Interviewer: The target is a bacterial YHS domain-containing protein: MRKVFLTILMFSTVFTFAASKQLLNLDRSGLAIQGYDPVAFFMDQRPVQGNEMFQSNYNGAKYYFVSMEHKAAFDKDPAKYEPQFGGYCAYGVSRGNRAPVKIEAWQIVNGRLLMQYDLDIKNNFNKDQQGSLNKADQNWPGLVDKYGK

The starting design is a 72-residue minibinder: SDEEPARDAEFDRLFALVREVVQQIDAGATPELVRELQALQQEIAEYLDPEDPKVQFAALLMKGGFRRLREQ

Here is the predicted structure of the unmutated complex.
Amino acid sequence: MRKVFLTILMFSTVFTFAASKQLLNLDRSGLAIQGYDPVAFFMDQRPVQGNEMFQSNYNGAKYYFVSMEHKAAFDKDPAKYEPQFGGYCAYGVSRGNRAPVKIEAWQIVNGRLLMQYDLDIKNNFNKDQQGSLNKADQNWPGLVDKYGK
Amino acid sequence: SDEEPARDAEFDRLFALVREVVQQIDAGATPELVRELQALQQEIAEYLDPEDPKVQFAALLMKGGFRRLREQ
Repeated sequence: MRKVFLTILMFSTVFTFAASKQLLNLDRSGLAIQGYDPVAFFMDQRPVQGNEMFQSNYNGAKYYFVSMEHKAAFDKDPAKYEPQFGGYCAYGVSRGNRAPVKIEAWQIVNGRLLMQYDLDIKNNFNKDQQGSLNKADQNWPGLVDKYGK
Repeated sequence: SDEEPARDAEFDRLFALVREVVQQIDAGATPELVRELQALQQEIAEYLDPEDPKVQFAALLMKGGFRRLREQ
């Protein structure tokens, strides 16, 4: 008999779950974006405070939602709604810094949720929006490497 | 060379203080916070490269902090 039917665990590269290093702007409880609903920025185009009854964890961050419907949308495709640059100020990252954010200075650019330090910094980002976003993407891996956990 | 890592560490220390002070200003200005922000602005201007994008961003944050102090 030629066959061991074993077979093959498919090279069973047992994917050990190597946790990716993360750099996240969270409060002491691990809550992202000050408890605002990440889906609401996309669906309602305004900041909406979430609540703890509707929550998910993704990539080491906790998110609150205003409804089970928004939680379900997030859980189906969390990368779509996740704030970019760990929820730090996008303009700050484009300049090599981690900075806190004010929720009212949110924006969506090319389907990406960006947070900014304040409205004046948001205006500076938008003076060269694509250039700033490109620099933030260039700088982010180095910030994660230096400060991430 | 050796100067660059020392400046980078110095900037990290100063920028942490800038973040702390400007966040406290949002909670309410005090004469002590004004003096702290002025001292940080001076220290950054004297010791760090004004052409460095990190330093330029810190300057923007401090400028906003001073503006909020005037508006309160």

How does it sit on the target?

Designer: It uses helices 1 and 3. On helix 3, Phe57 nestles among the target's Cys89, Tyr91, Gly92, Arg95, Asn97, Ala99 and Ile121. The binder's Leu60 and Leu61 also meet that isoleucine, while its Arg67 and Arg68 form salt bridges with target Asp120 and Asp118. Helix 1 lies along target Asn97, Pro100 and Tyr117, with aspartates reaching target Lys102 and Lys146. Every structure here is computed, and every binding outcome is inferred from those predictions rather than measured.

Interviewer: Each step is compared with the parent sequence, the best design up to that point. What does R19H do on helix 1?

Designer: The modelled interaction gets much stronger, and the change is kept. Arg19 rests against target Pro100 but sits near the similarly charged target Arg98. Histidine keeps the proline contact and adds packing and a hydrogen bond with target Tyr117. Less repulsion and a better fit probably outweigh the polar bonds that binder Asp12 loses.

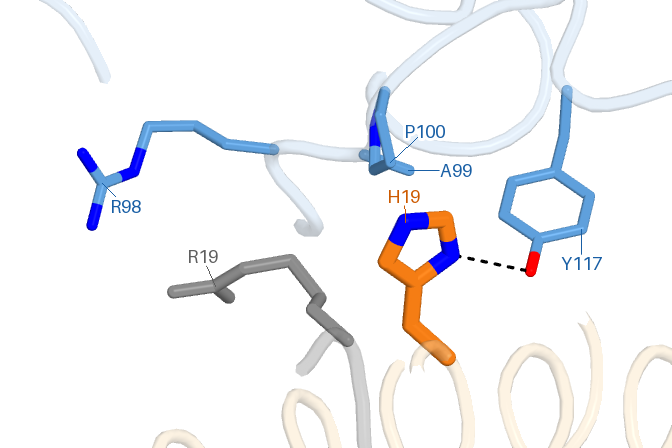
R19H beside target Arg98, Pro100 and Tyr117, with the old side chain gray, the new one orange and target residues blue. Here and below, any dashes link polar atoms that lie close in one sampled model; only those that persist from model to model count as bonds in the text.

Interviewer: What about P53D, near the start of helix 3?

Designer: Predicted strength stays about the same, so proline remains. Both side chains lie against target Arg95. Aspartate adds salt bridges to that arginine and target Lys135, but exposed charge pairs may gain little over their interactions with water.

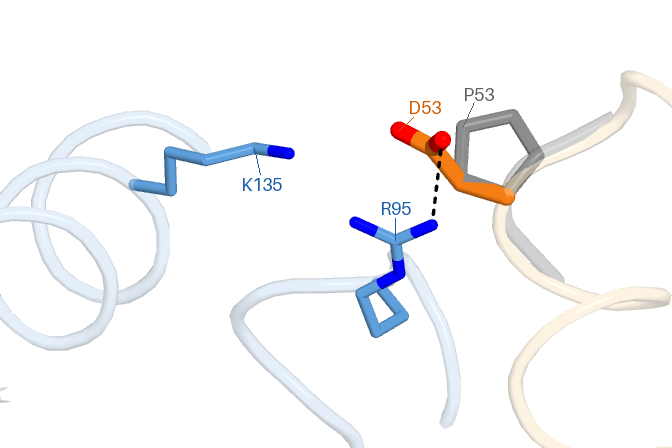
P53D with target Arg95 and Lys135.

Interviewer: And L60V, farther along that helix?

Designer: It makes the modelled interaction much weaker. Leu60 spans target Tyr91 and Ile121, whereas valine reaches only the isoleucine. Other contacts slip too, including binder Phe57 against target Cys89. The site seems to need leucine's reach, and Leu60 stays.

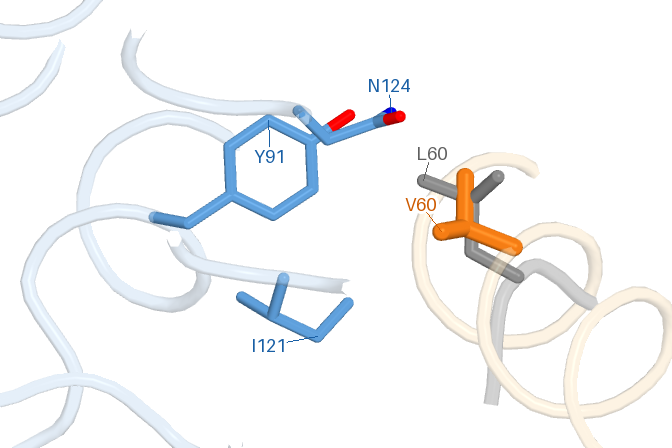
L60V among target Tyr91, Ile121 and Asn124.

Interviewer: How does D12L/L17K fare on helix 1?

Designer: The modelled interaction is essentially unchanged, and neither change is kept. Binder position 12 only grazes target Tyr147 with either side chain, and position 17 has no lasting target contact before or after.

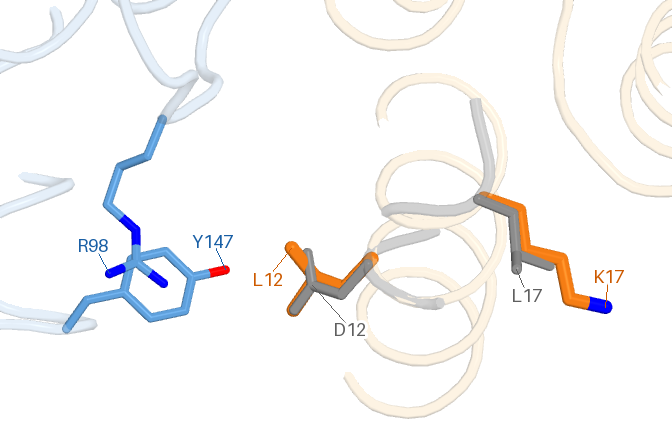
The D12L/L17K step, with target Arg98 and Tyr147.

Interviewer: What happens with R67E on helix 3?

Designer: The modelled interaction becomes far weaker. Arg67 pairs with target Asp120, and glutamate would put one negative charge against another. That is a likely cause, though the variant cannot be placed reliably enough to read its contacts.

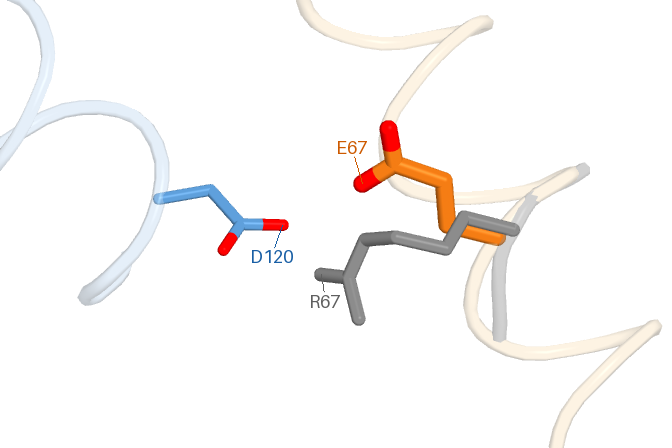
R67E laid onto the parent's pose, near target Asp120.

Interviewer: And K54T, early in the same helix?

Designer: Predicted binding weakens, so lysine stays. Threonine preserves the backbone-to-backbone hydrogen bond with target Arg95 and the packing against target Gly96 and Asn97. A backbone hydrogen bond to that asparagine disappears, but this alone may not explain the decline. Threonine's branched side chain may also suit the helix less well.

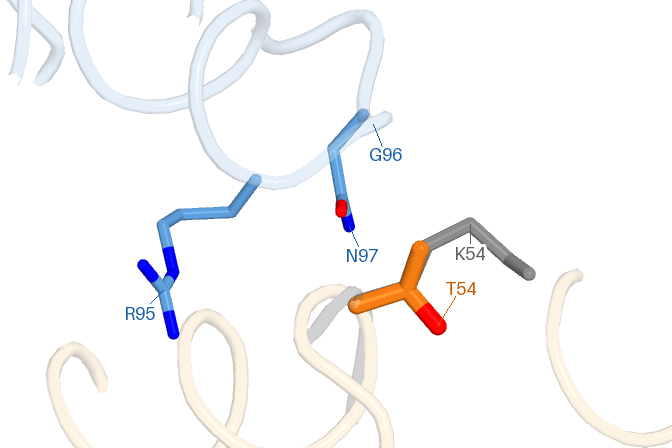
K54T alongside target Arg95, Gly96 and Asn97.

Interviewer: Back at position 53, what does P53Y do?

Designer: It leaves a much weaker modelled interaction. Proline lies against target Arg95, while the tyrosine variant has no dependable placement. Proline and aspartate are both compact and comfortable near a helix's beginning, so a bulky ring may disturb the local shape.

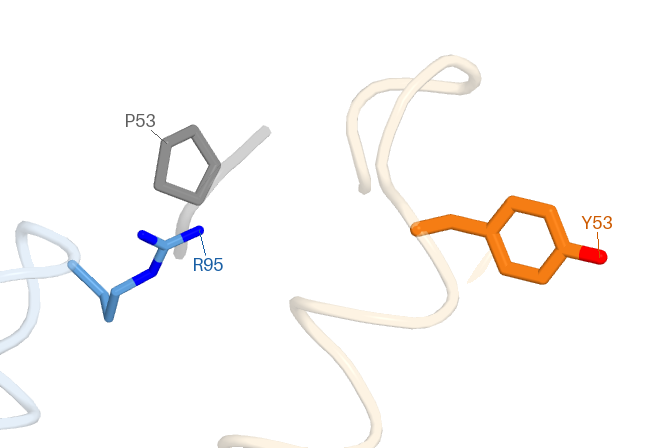
P53Y superimposed on the parent's pose, beside target Arg95.

Interviewer: How about L61V, in the middle of helix 3?

Designer: The modelled interaction gets stronger, and Val61 joins His19 in the parent sequence. Valine touches target Tyr117 and Ile121 just as leucine does, while binder Leu60 gains contact with target Asn124. Perhaps the smaller side chain lets the helix settle more comfortably.

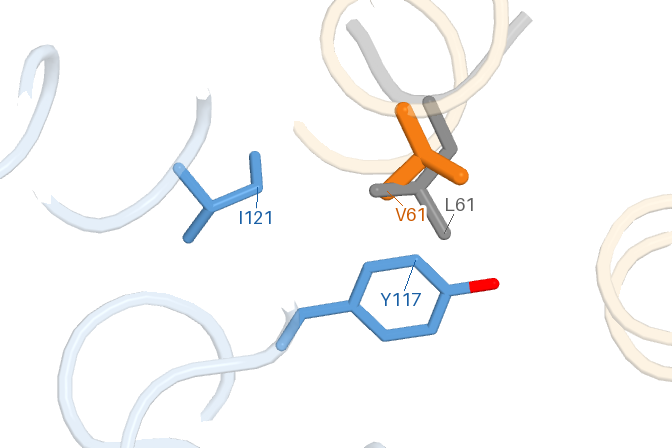
L61V against target Tyr117 and Ile121.

Interviewer: What comes of D12N/L69A, on helices 1 and 3?

Designer: Together they strengthen the modelled interaction, and both carry forward. In this parent Asp12 makes no persistent target contact, whereas asparagine hydrogen-bonds to target Tyr147. Binder position 69 stays off the interface with either residue. The new bond is a plausible contributor, but the effects of the two changes cannot be separated.

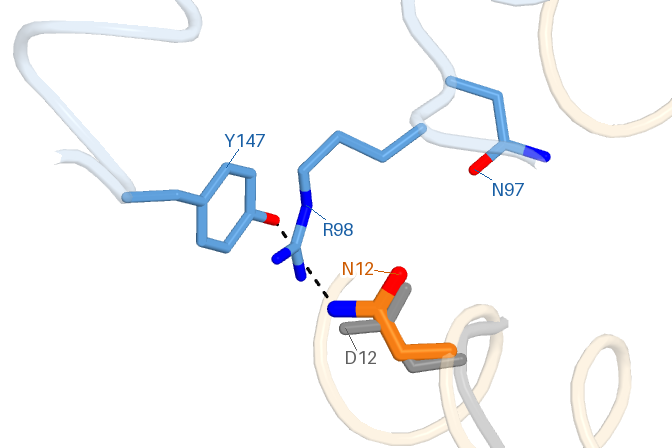
D12N near target Asn97, Arg98 and Tyr147.

Interviewer: And L60H/R67Y, both on helix 3?

Designer: Predicted binding is far weaker. Histidine keeps leucine's contact with target Tyr91 but loses target Asn124, and tyrosine gives up the salt bridge to target Asp120 without a steady replacement. Either loss could matter, since both positions are sensitive when changed alone.

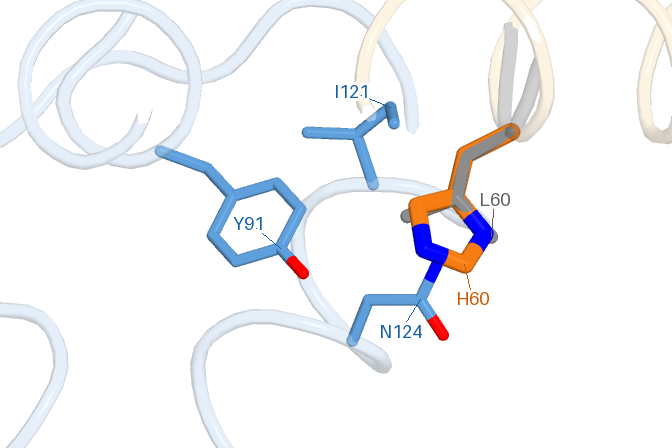
L60H with target Tyr91, Ile121 and Asn124.

Interviewer: What does P53V give?

Designer: A much weaker modelled interaction. Proline's contact with target Arg95 gives way to an uncertain binding arrangement. Valine is small, so bulk alone cannot explain this position. A preference for residues that suit the first turn of a helix would fit all the substitutions.

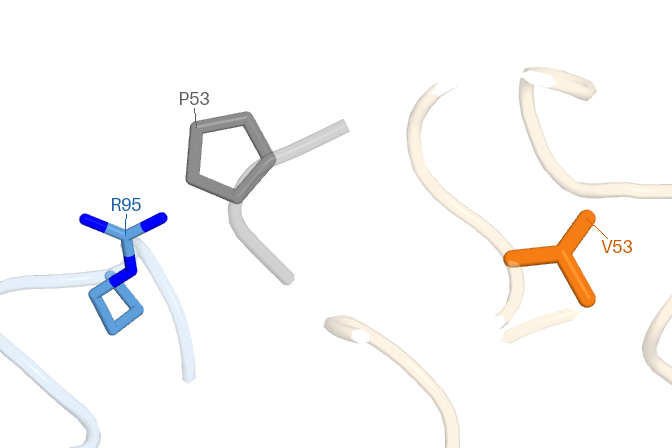
P53V overlaid on the parent's pose, next to target Arg95.

Interviewer: What if H19R restores the starting residue?

Designer: The modelled interaction weakens sharply, so histidine stays. Arginine touches target Pro100 and Tyr117 but lacks histidine's hydrogen bond to the tyrosine. Binder Asn12 also loses its bond to target Tyr147, and binder Phe15 leaves target Ala99. Simply reaching Tyr117 appears insufficient.

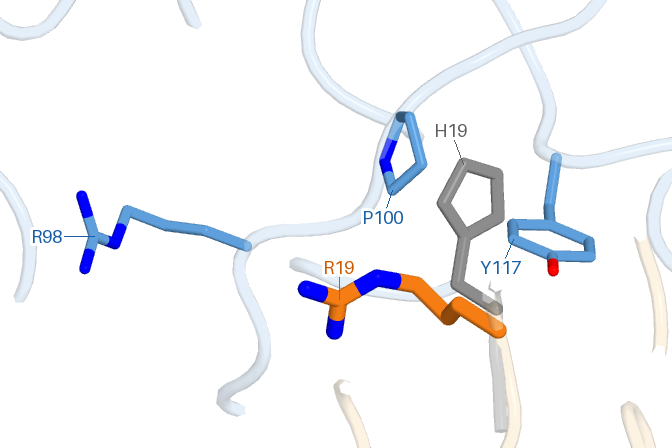
H19R beside target Arg98, Pro100 and Tyr117.

Interviewer: And Q56E on helix 3?

Designer: Predicted strength holds level, and the parent keeps glutamine. Both residues only brush target Arg95, which may be why the added negative charge brings no clear benefit.

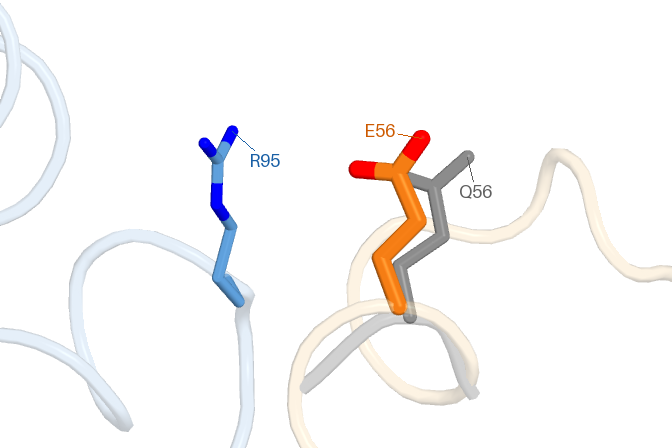
Q56E near target Arg95.

Interviewer: How does F57S/V61L turn out?

Designer: The modelled interaction is far weaker, with no trustworthy placement for the binder. Serine removes the ring that fills the site around target Tyr91, Gly92 and Ile121, while leucine undoes the earlier favorable change beside target Tyr117. Losing the ring is probably costly, but this step does not isolate it.

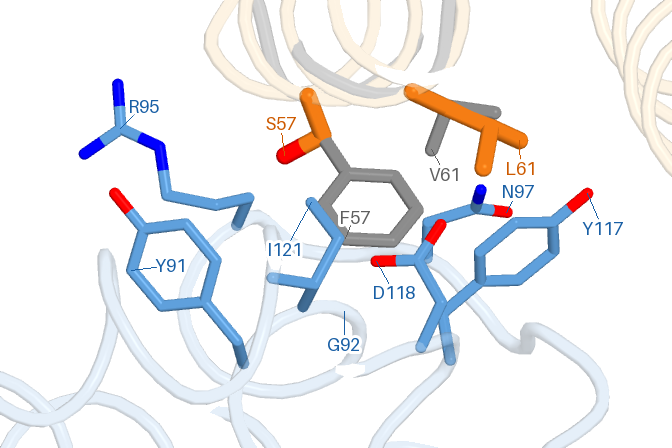
F57S/V61L laid onto the parent's pose, among target Tyr91, Gly92, Arg95, Tyr117 and Ile121.

Interviewer: What about H19R/R68E?

Designer: This pair greatly weakens the modelled interaction. Binder position 19 keeps target Pro100 but loses target Tyr117. At position 68, glutamate forfeits arginine's salt bridges to target Asp118 and Asp120, though it also removes a positive charge near target Lys102. H19R alone causes a large decline, so the share due to R68E is unclear.

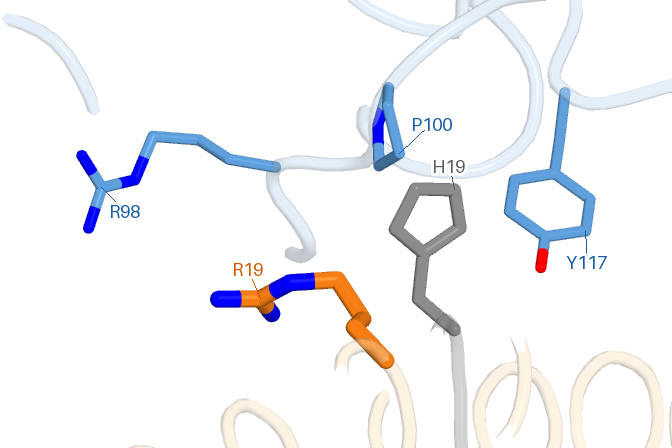
H19R from the paired step, with target Arg98, Pro100 and Tyr117.

Interviewer: And K54R?

Designer: There is no appreciable shift in predicted binding, and lysine remains. Arginine keeps the backbone hydrogen bond with target Arg95 and the contact with target Gly96. Both long side chains suit a helix, which could explain why this swap is tolerated better than threonine.

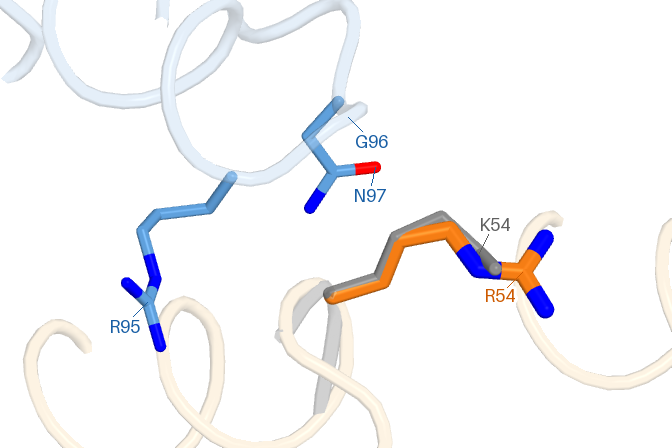
K54R alongside target Arg95, Gly96 and Asn97.

Interviewer: On helix 1, what does E4F/F15I do?

Designer: The modelled interaction gets weaker, and the pair is dropped. Binder position 4 has no stable target contact either way. Phe15 reaches target Ala99 and isoleucine does not, while binder Phe11 loses target Asn97. That suggests poorer packing along this target loop, although E4F could contribute.

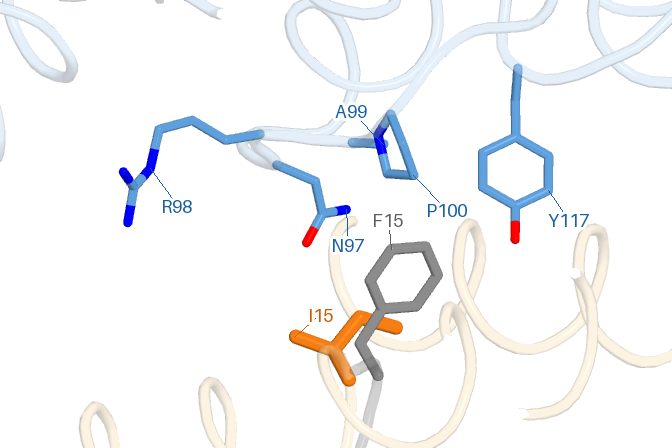
F15I near target Asn97, Ala99, Pro100 and Tyr117.

Interviewer: And F15W at the same position?

Designer: Modelled strength is much the same, so phenylalanine stays. Tryptophan retains target Ala99, reaches target Tyr117 and hydrogen-bonds to the backbone of target Arg98. There seems to be room for a larger ring, but the contacts do not explain why it brings no gain.

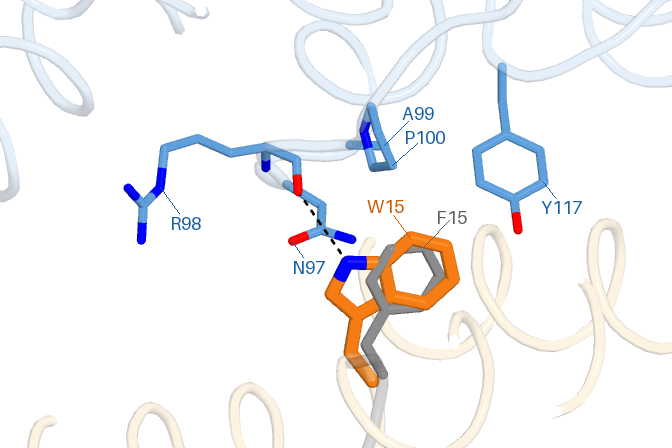
F15W with target Arg98, Ala99 and Tyr117.

Interviewer: What happens with D8L/F57L?

Designer: A weaker modelled interaction results, and neither change is kept. Leu8 trades aspartate's salt bridge with target Lys146 for a glancing touch. Leu57 still meets target Tyr91, Gly92, Arg95 and Asn97, but misses Cys89, Ala99 and Ile121. Both the lost charge pair and the less completely filled site could be responsible.

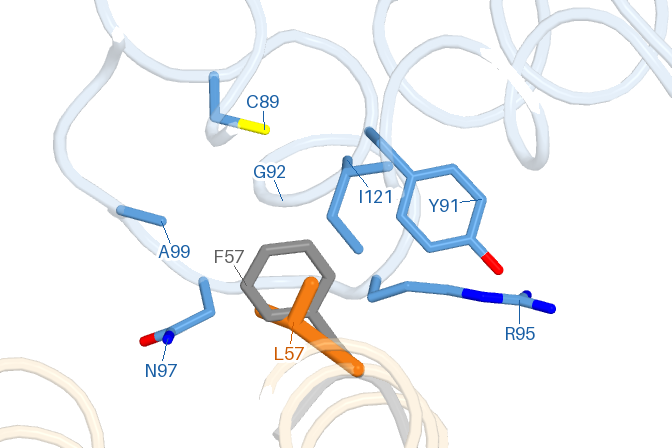
F57L among target Cys89, Tyr91, Gly92, Arg95, Asn97, Ala99 and Ile121.

Interviewer: Which design comes out best overall?

Designer: The one carrying D12N/R19H/L61V/L69A. Its modelled interaction is far stronger than the starting design's, and its interface is predicted with confidence. Its sequence is: SDEEPARDAEFNRLFALVHEVVQQIDAGATPELVRELQALQQEIAEYLDPEDPKVQFAALVMKGGFRRAREQ

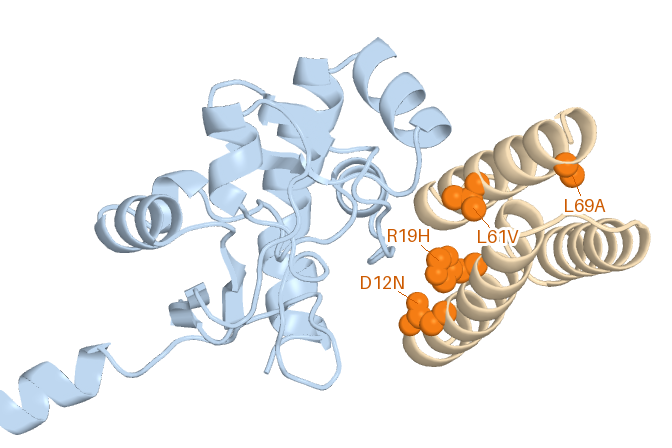
The final complex, with the target pale blue, the binder pale orange and side chains that differ from the start as orange spheres.

Interviewer: So what does this target want from a binder?

Designer: The predictions favor a closely fitted hydrophobic center on helix 3. That means an aromatic Phe57 in the site around target Tyr91 and Ile121, leucine's reach at position 60, and the smaller valine at 61 against target Tyr117 and Ile121. Farther along, they favor positive charge facing target Asp118 and Asp120, with clearer evidence for binder Arg67 than Arg68. At the helix's beginning, proline or aspartate suits position 53, and lysine or arginine suits 54.

On helix 1, they favor His19 hydrogen-bonding to target Tyr117 and an aromatic residue at 15 against target Ala99. Binder Asn12 facing target Tyr147 and Asp8 facing target Lys146 look useful, though their support comes from paired changes.

The predictions argue against arginine at binder position 19, tyrosine or valine at 53, threonine at 54, valine at 60 and negative charge at 67, and probably against shrinking Phe57. Extra contacts alone, as with P53D or F15W, do not ensure a stronger modelled interaction.